# Swapping residues in a nanobody against a YCII-related protein

The target was a YCII-related domain-containing protein from the fungal order Harpellales, and the sequence used may be just one domain of it. The site combined the target's N-terminal stretch with two helices further along the chain.

Target sequence: MNTISLAFSSTRKLLQANNMNKYLIVVKDFADSECLSRRLSVRQRHMEGAKIIKQNQVLDIGGAILDESQDDKMSGSFLIVNADSVEDVRTLLKNDIYGQSRVWDVENAQITKIKVAPL

Starting nanobody: EVQLVESGGGLVQAGGFLRLSCELRGSIRYLYNMAWFRQAPGKEREFVAGMDVFDRRYEFVKGRFTISRDNAKSTVYLQMSSLKPEDTAIYFCARIELITERGVSSELIYWGRGTQVTVSS

Residues are numbered sequentially along each chain, not by an antibody scheme. All structures and binding changes were predicted by computer, with nothing measured in the lab.

At the start, the nanobody's CDR1 loop lay against the target helix carrying I52, CDR2 met the helix carrying L92, and CDR3 touched the N-terminal stretch. Each design was made from the best so far, called the baseline, and compared with it. Every swap was in the nanobody.

## Y58R

Swapping tyrosine for arginine at CDR2 position 58 was expected to help binding. The tyrosine had rested on the target's L14, whereas the arginine lay along the target's K13, putting two positive charges close together. That hardly explains a gain, but new contacts elsewhere may: the nanobody's R56 packed against target A17 and D88, and its E97 against target N56. This design became the baseline.

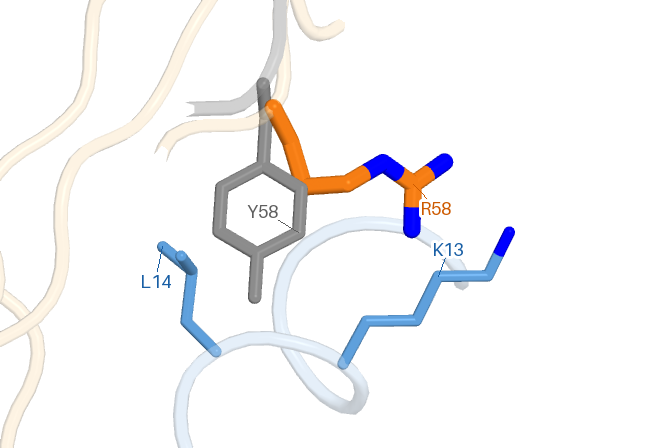
Y58R beside target K13 and L14, with the old side chain in gray, the new one in orange and target residues in blue. These views use one predicted model apiece and draw its polar contacts as dashes; the text counts only contacts that most of the models share.

## Y32N, R58Q and Y110E

Together, Y32N, R58Q and Y110E were expected to hurt. In CDR1, Y32 had covered target I52, I53 and N56; asparagine kept I52 and hydrogen-bonded to N56 but lost I53. Glutamine at 58 only grazed the target, and position 110 had no stable contact in either form. Reduced packing was a plausible cause, though no single swap could be blamed.

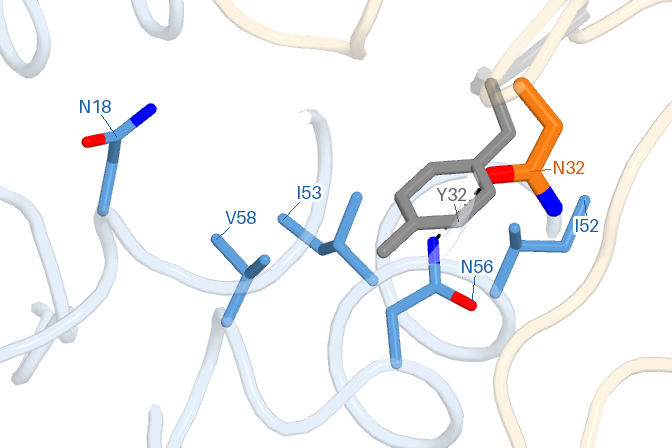
Y32N with target I52, I53, N56 and nearby residues.

## D55Y, E97T and S105T

Combining D55Y in CDR2 with E97T and S105T in CDR3 was expected to help. Aspartate had touched target T91 and hydrogen-bonded to N95, while tyrosine lay across both. The two threonines made little contact, but the nanobody's L98 gained packing against target N56. The benefit could have come from packing or from shedding two negative charges. All three swaps joined Y58R in the baseline.

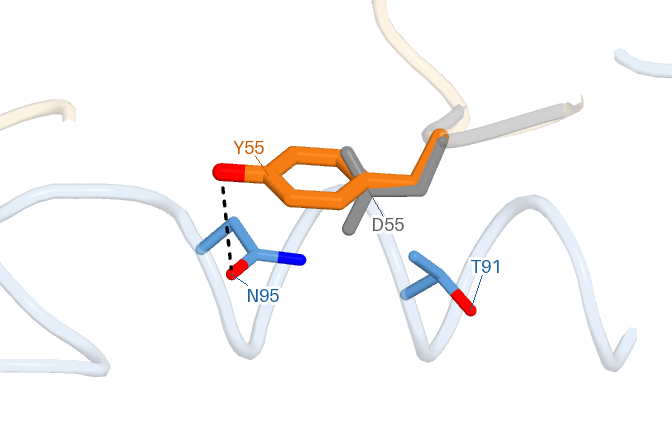
D55Y beside target T91 and N95.

## T97R, L98E and I109A

The CDR3 swaps T97R, L98E and I109A were expected to hurt badly. L98 had made a backbone hydrogen bond to target N56, which glutamate lost despite staying in contact. I109 had paired its backbone with target S5 and packed on A7, but alanine found no lasting partner, and neither did arginine at 97. The nanobody shifted, perhaps because CDR3 had lost two attachments. The baseline stayed.

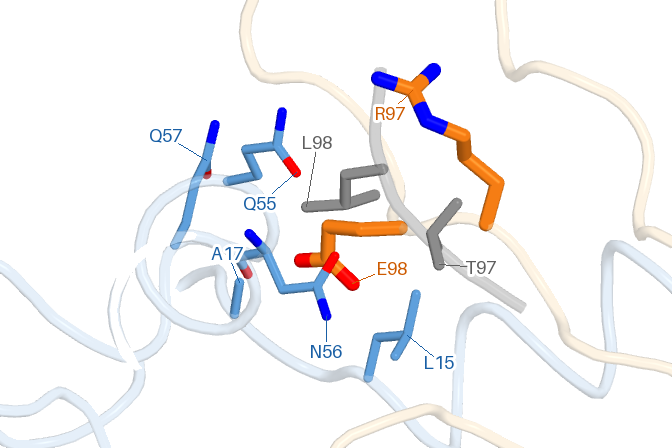
L98E and T97R with target L15, N56 and surrounding residues.

## Y30N

On its own, Y30N in CDR1 was expected to hurt a great deal. The tyrosine had spanned G49, I52 and I53 on one face of a target helix, while asparagine reached only I52. Glycine leaves an open patch on a helix, and a broad ring probably suited that patch and its greasy neighbors better than a short amide did.

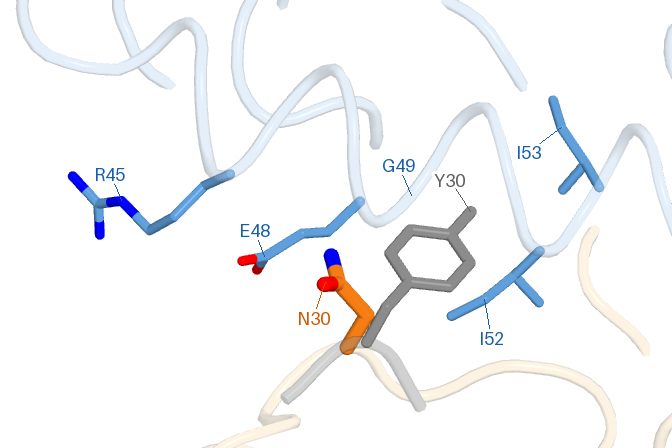
Y30N at the target helix carrying G49, I52 and I53.

## S106L

S106L in CDR3 was expected to make little difference. Serine and leucine alike only brushed the target's L6, so the larger hydrophobic side chain apparently found nothing more to cover. The swap was not kept.

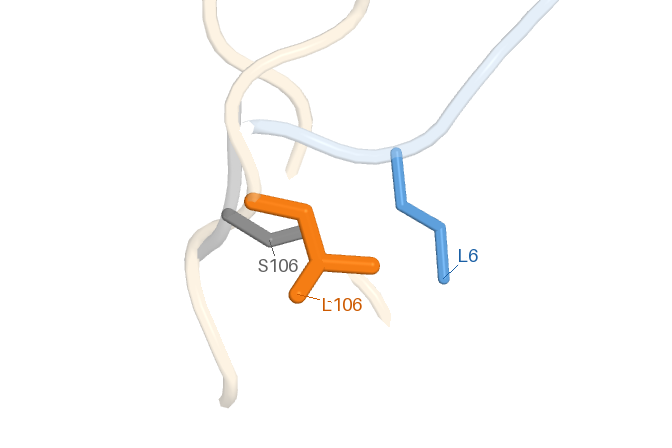
S106L near target L6.

## F54S

The CDR2 swap F54S was expected to hurt severely. Phenylalanine had nestled among target V58, A83, D88 and L92, a mostly nonpolar group. With serine, the nanobody could not be placed on the target with confidence. A small polar side chain presumably left too much of that space unfilled.

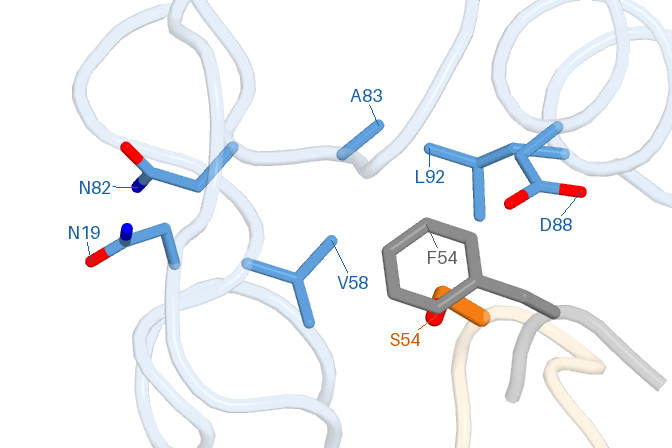
F54S with target residues including V58, A83, D88 and L92.

## Y55I

With Y55I, binding was expected to stay about the same. Isoleucine rested on target T91 and N95 just as tyrosine had, suggesting that this CDR2 position did not need an aromatic ring. The baseline kept its tyrosine.

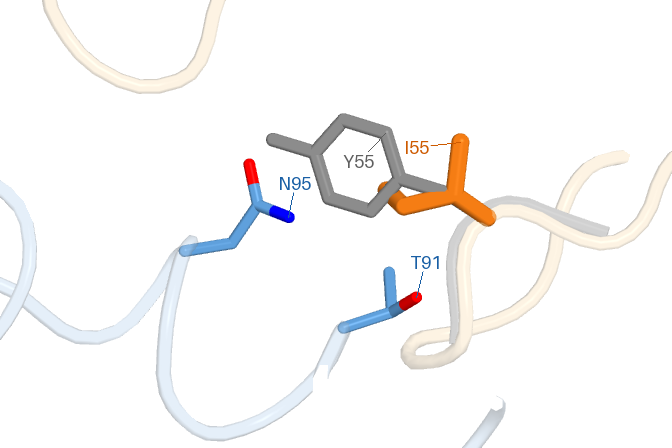
Y55I next to target T91 and N95.

## R58Y, E107D and I109A

A design carrying R58Y, E107D and I109A was expected to hurt binding greatly. R58 had hydrogen-bonded to the backbone of target K13 and L14. E107 and I109 had paired backbone to backbone with target A7 and S5, like adjacent strands in a sheet, and E107 had also bonded to target T11. The nanobody moved and all three positions lost steady contact, so their shares of the damage could not be separated.

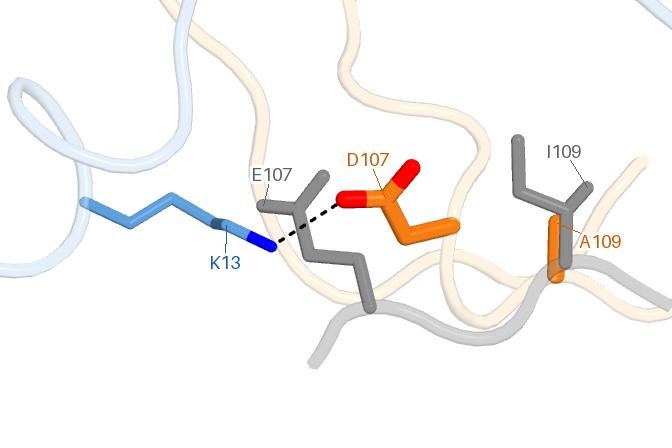
E107D and I109A with target K13, the old nanobody laid onto the new pose.

## F54Y, I96L and I109Q

F54Y, I96L and I109Q were jointly expected to hurt a lot. The nanobody took up a different pose, in which tyrosine at 54 hydrogen-bonded to the backbone of target N82 and kept A83 and D88 but lost V58 and L92. Position 96 left target L15, and position 109 left target S5 and A7. The added hydroxyl may have fitted poorly in a nonpolar spot, though either CDR3 swap could also have been responsible.

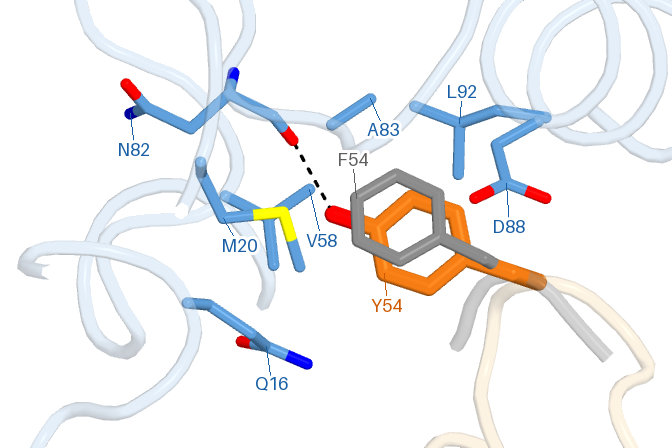
F54Y with target V58, N82, A83, D88, L92 and their neighbors.

## Y30R

Putting arginine in CDR1 through Y30R was expected to hurt sharply. No reliable pose emerged, so the arginine's contacts were unknown. Although long, it is flexible and charged, and was probably a poor substitute for a ring lying over target G49, I52 and I53.

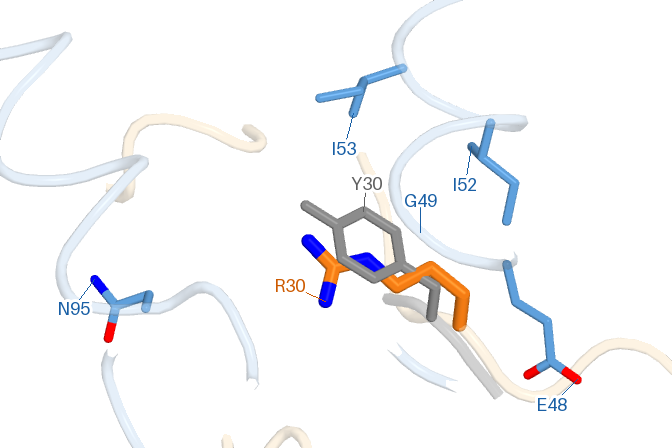
Y30R with target residues including E48, G49, I52 and I53.

## D52G, R58Y and T105N

The set of D52G, R58Y and T105N was expected to hurt. Positions 52 and 105 remained at the fringe of the interface. Tyrosine at 58 packed on target L14 and L15 and kept the hydrogen bond to L14's backbone, but not the one to K13. Elsewhere in CDR2, F54 lost target V58 and R56 lost its salt bridge to target D84. Those losses may have outweighed a new hydrogen bond from the nanobody's Y32 to target N56.

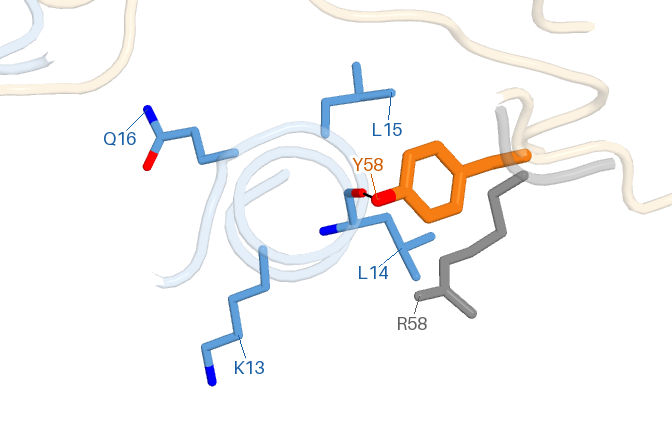
R58Y alongside target K13, L14, L15 and Q16.

## Y32K, Y55A and E107K

Changing all three loops with Y32K, Y55A and E107K was expected to hurt heavily. The design had no trustworthy placement on the target. One lysine replaced a ring that had covered target I52 and I53, and the other reversed the charge of a residue that had held target A7 and T11. Either could have been costly, and the alanine's part was unknown.

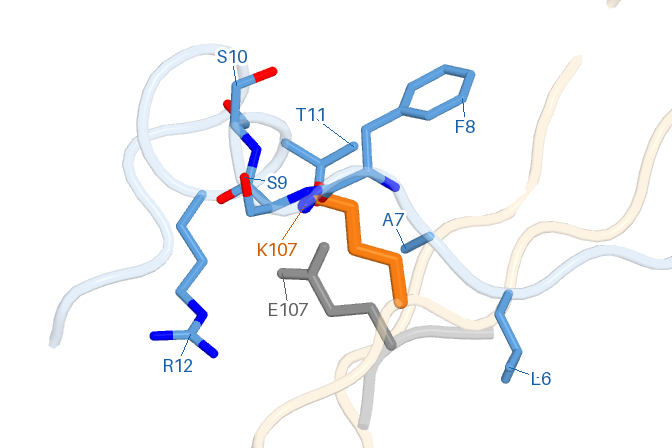
E107K beside target residues L6 through R12, the variant laid onto the earlier design's pose.

## Y55S

Y55S was expected to neither help nor hurt appreciably. Serine traded the ring's packing for a hydrogen bond to target N95, and the nanobody shifted. It gained contacts with target A7, D88 and N95 while losing others with L92 and L15, changes that may have roughly cancelled. Tyrosine remained in the baseline.

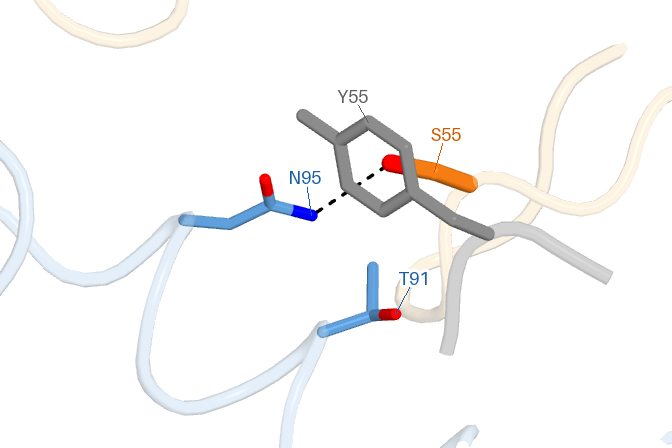
Y55S with target T91 and N95.

## Y32Q

The single swap Y32Q was expected to hurt badly. Tyrosine had pressed against target I52, I53 and N56, and with glutamine the nanobody's position became uncertain. Because nothing else was changed, this design showed that position 32 mattered in its own right, probably because an amide could not cover the two isoleucines as the ring had.

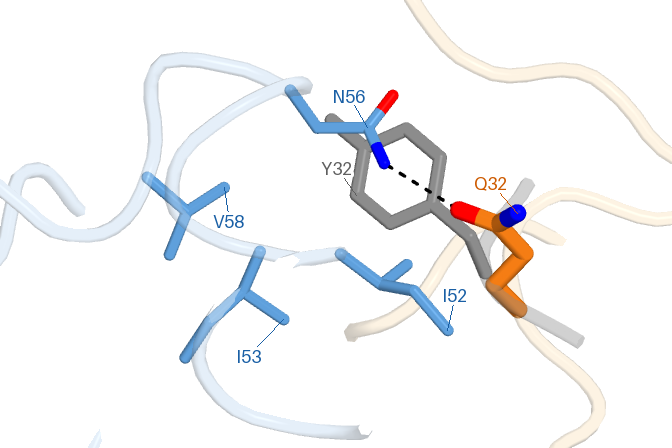
Y32Q with target I52, I53, N56 and V58.

## F54V

Valine in place of phenylalanine, F54V, was expected to hurt greatly. As with serine, no dependable pose was found. Valine is hydrophobic, so greasiness alone seemed insufficient: reaching target V58, A83, D88 and L92 together probably took the ring's size and shape.

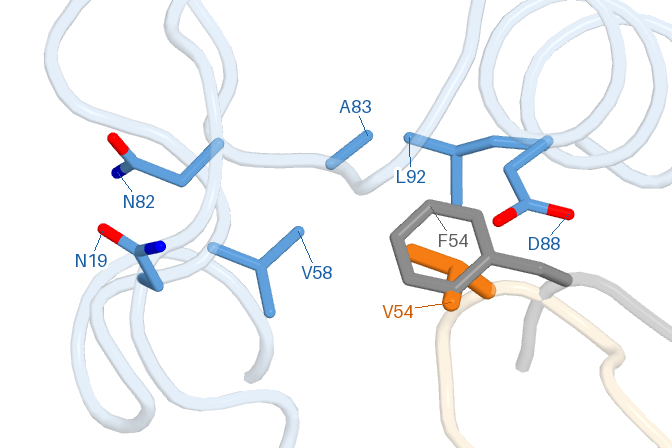
F54V with target V58, A83, D88, L92 and nearby residues.

## Y32D, L108D and I109L

Taken together, Y32D, L108D and I109L were expected to hurt severely. Aspartate at 32 touched target I52 and hydrogen-bonded to N56, but both it and the nanobody's Y30 lost target I53. Aspartate at 108 let go of target I4, while leucine at 109 met target F8 instead of S5 and A7. In the shifted pose, new CDR3 contacts with target R12 and L15 apparently did not make up the difference.

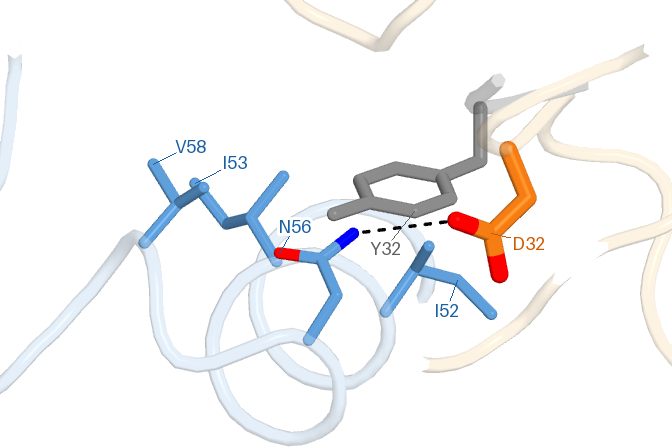
Y32D beside target I52, I53, N56 and V58.

## Y30G

Removing a side chain with Y30G was expected to hurt a great deal. Glycine offered nothing to lay over target G49, I52 and I53, and the complex could not be modelled confidently. Added loop flexibility may have contributed, but the missing ring was what all three swaps at this position shared.

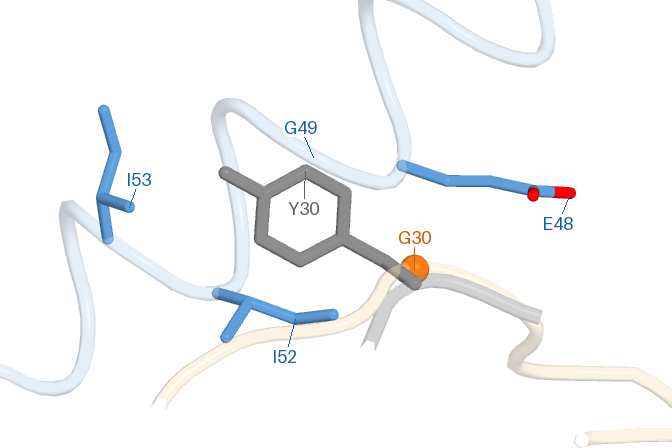
Y30G with target E48, G49, I52 and I53.

## Y55E

Y55E was expected to hurt. Glutamate touched target T91 and hydrogen-bonded to N95, as the original aspartate had, so contacts alone did not explain the drop. Since tyrosine, isoleucine and serine fared alike, negative charge was a likely cause, perhaps through repulsion from the target's D88, one helical turn from T91.

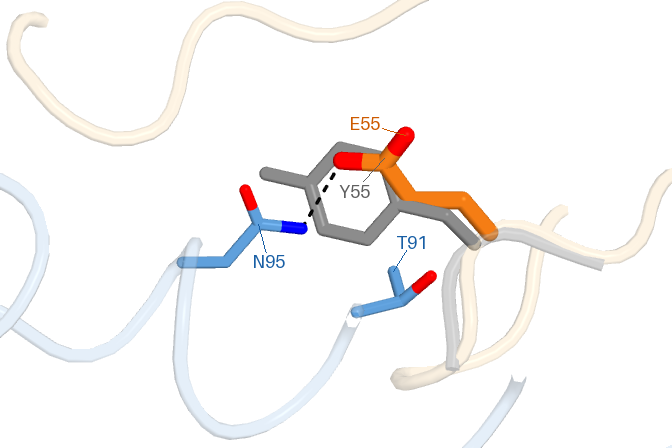
Y55E near target T91 and N95.

## The final design

The best design overall carried Y58R, D55Y, E97T and S105T. Together, these swaps were expected to help greatly relative to the starting nanobody, although confidence in the predicted interface was only moderate.

Final nanobody: EVQLVESGGGLVQAGGFLRLSCELRGSIRYLYNMAWFRQAPGKEREFVAGMDVFYRRREFVKGRFTISRDNAKSTVYLQMSSLKPEDTAIYFCARITLITERGVTSELIYWGRGTQVTVSS

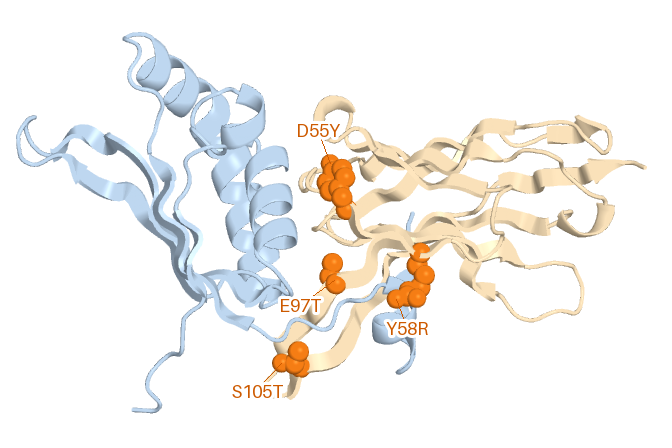
The whole final complex, with the target in pale blue, the nanobody in pale orange and side chains that differ from the start as orange spheres.

## What this target wants from a binder

Above all, the predictions favored three aromatic side chains on the nanobody: Y30 and Y32 over the target helix bearing I52 and I53, and F54 among target V58, A83, D88 and L92. Every single swap tried at these positions was very costly, which argued against small, polar or charged replacements.

Elsewhere in CDR2, they favored arginine over tyrosine at 58, where it finally bonded to the backbone of target K13 and L14. The nanobody's R56 formed salt bridges with target D84 and D88, though it was never swapped. Position 55 accepted uncharged side chains of quite different sizes, with acidic ones best avoided.

In CDR3, the predictions favored keeping E107, L108 and I109 along the target's N-terminal strand, in a backbone pairing that the nanobody's W111 extended to target T3. That evidence was less direct, because those three positions changed only in combinations. Designs that disturbed the pairing fared poorly, while extra bulk at the peripheral position 106 brought no predicted gain.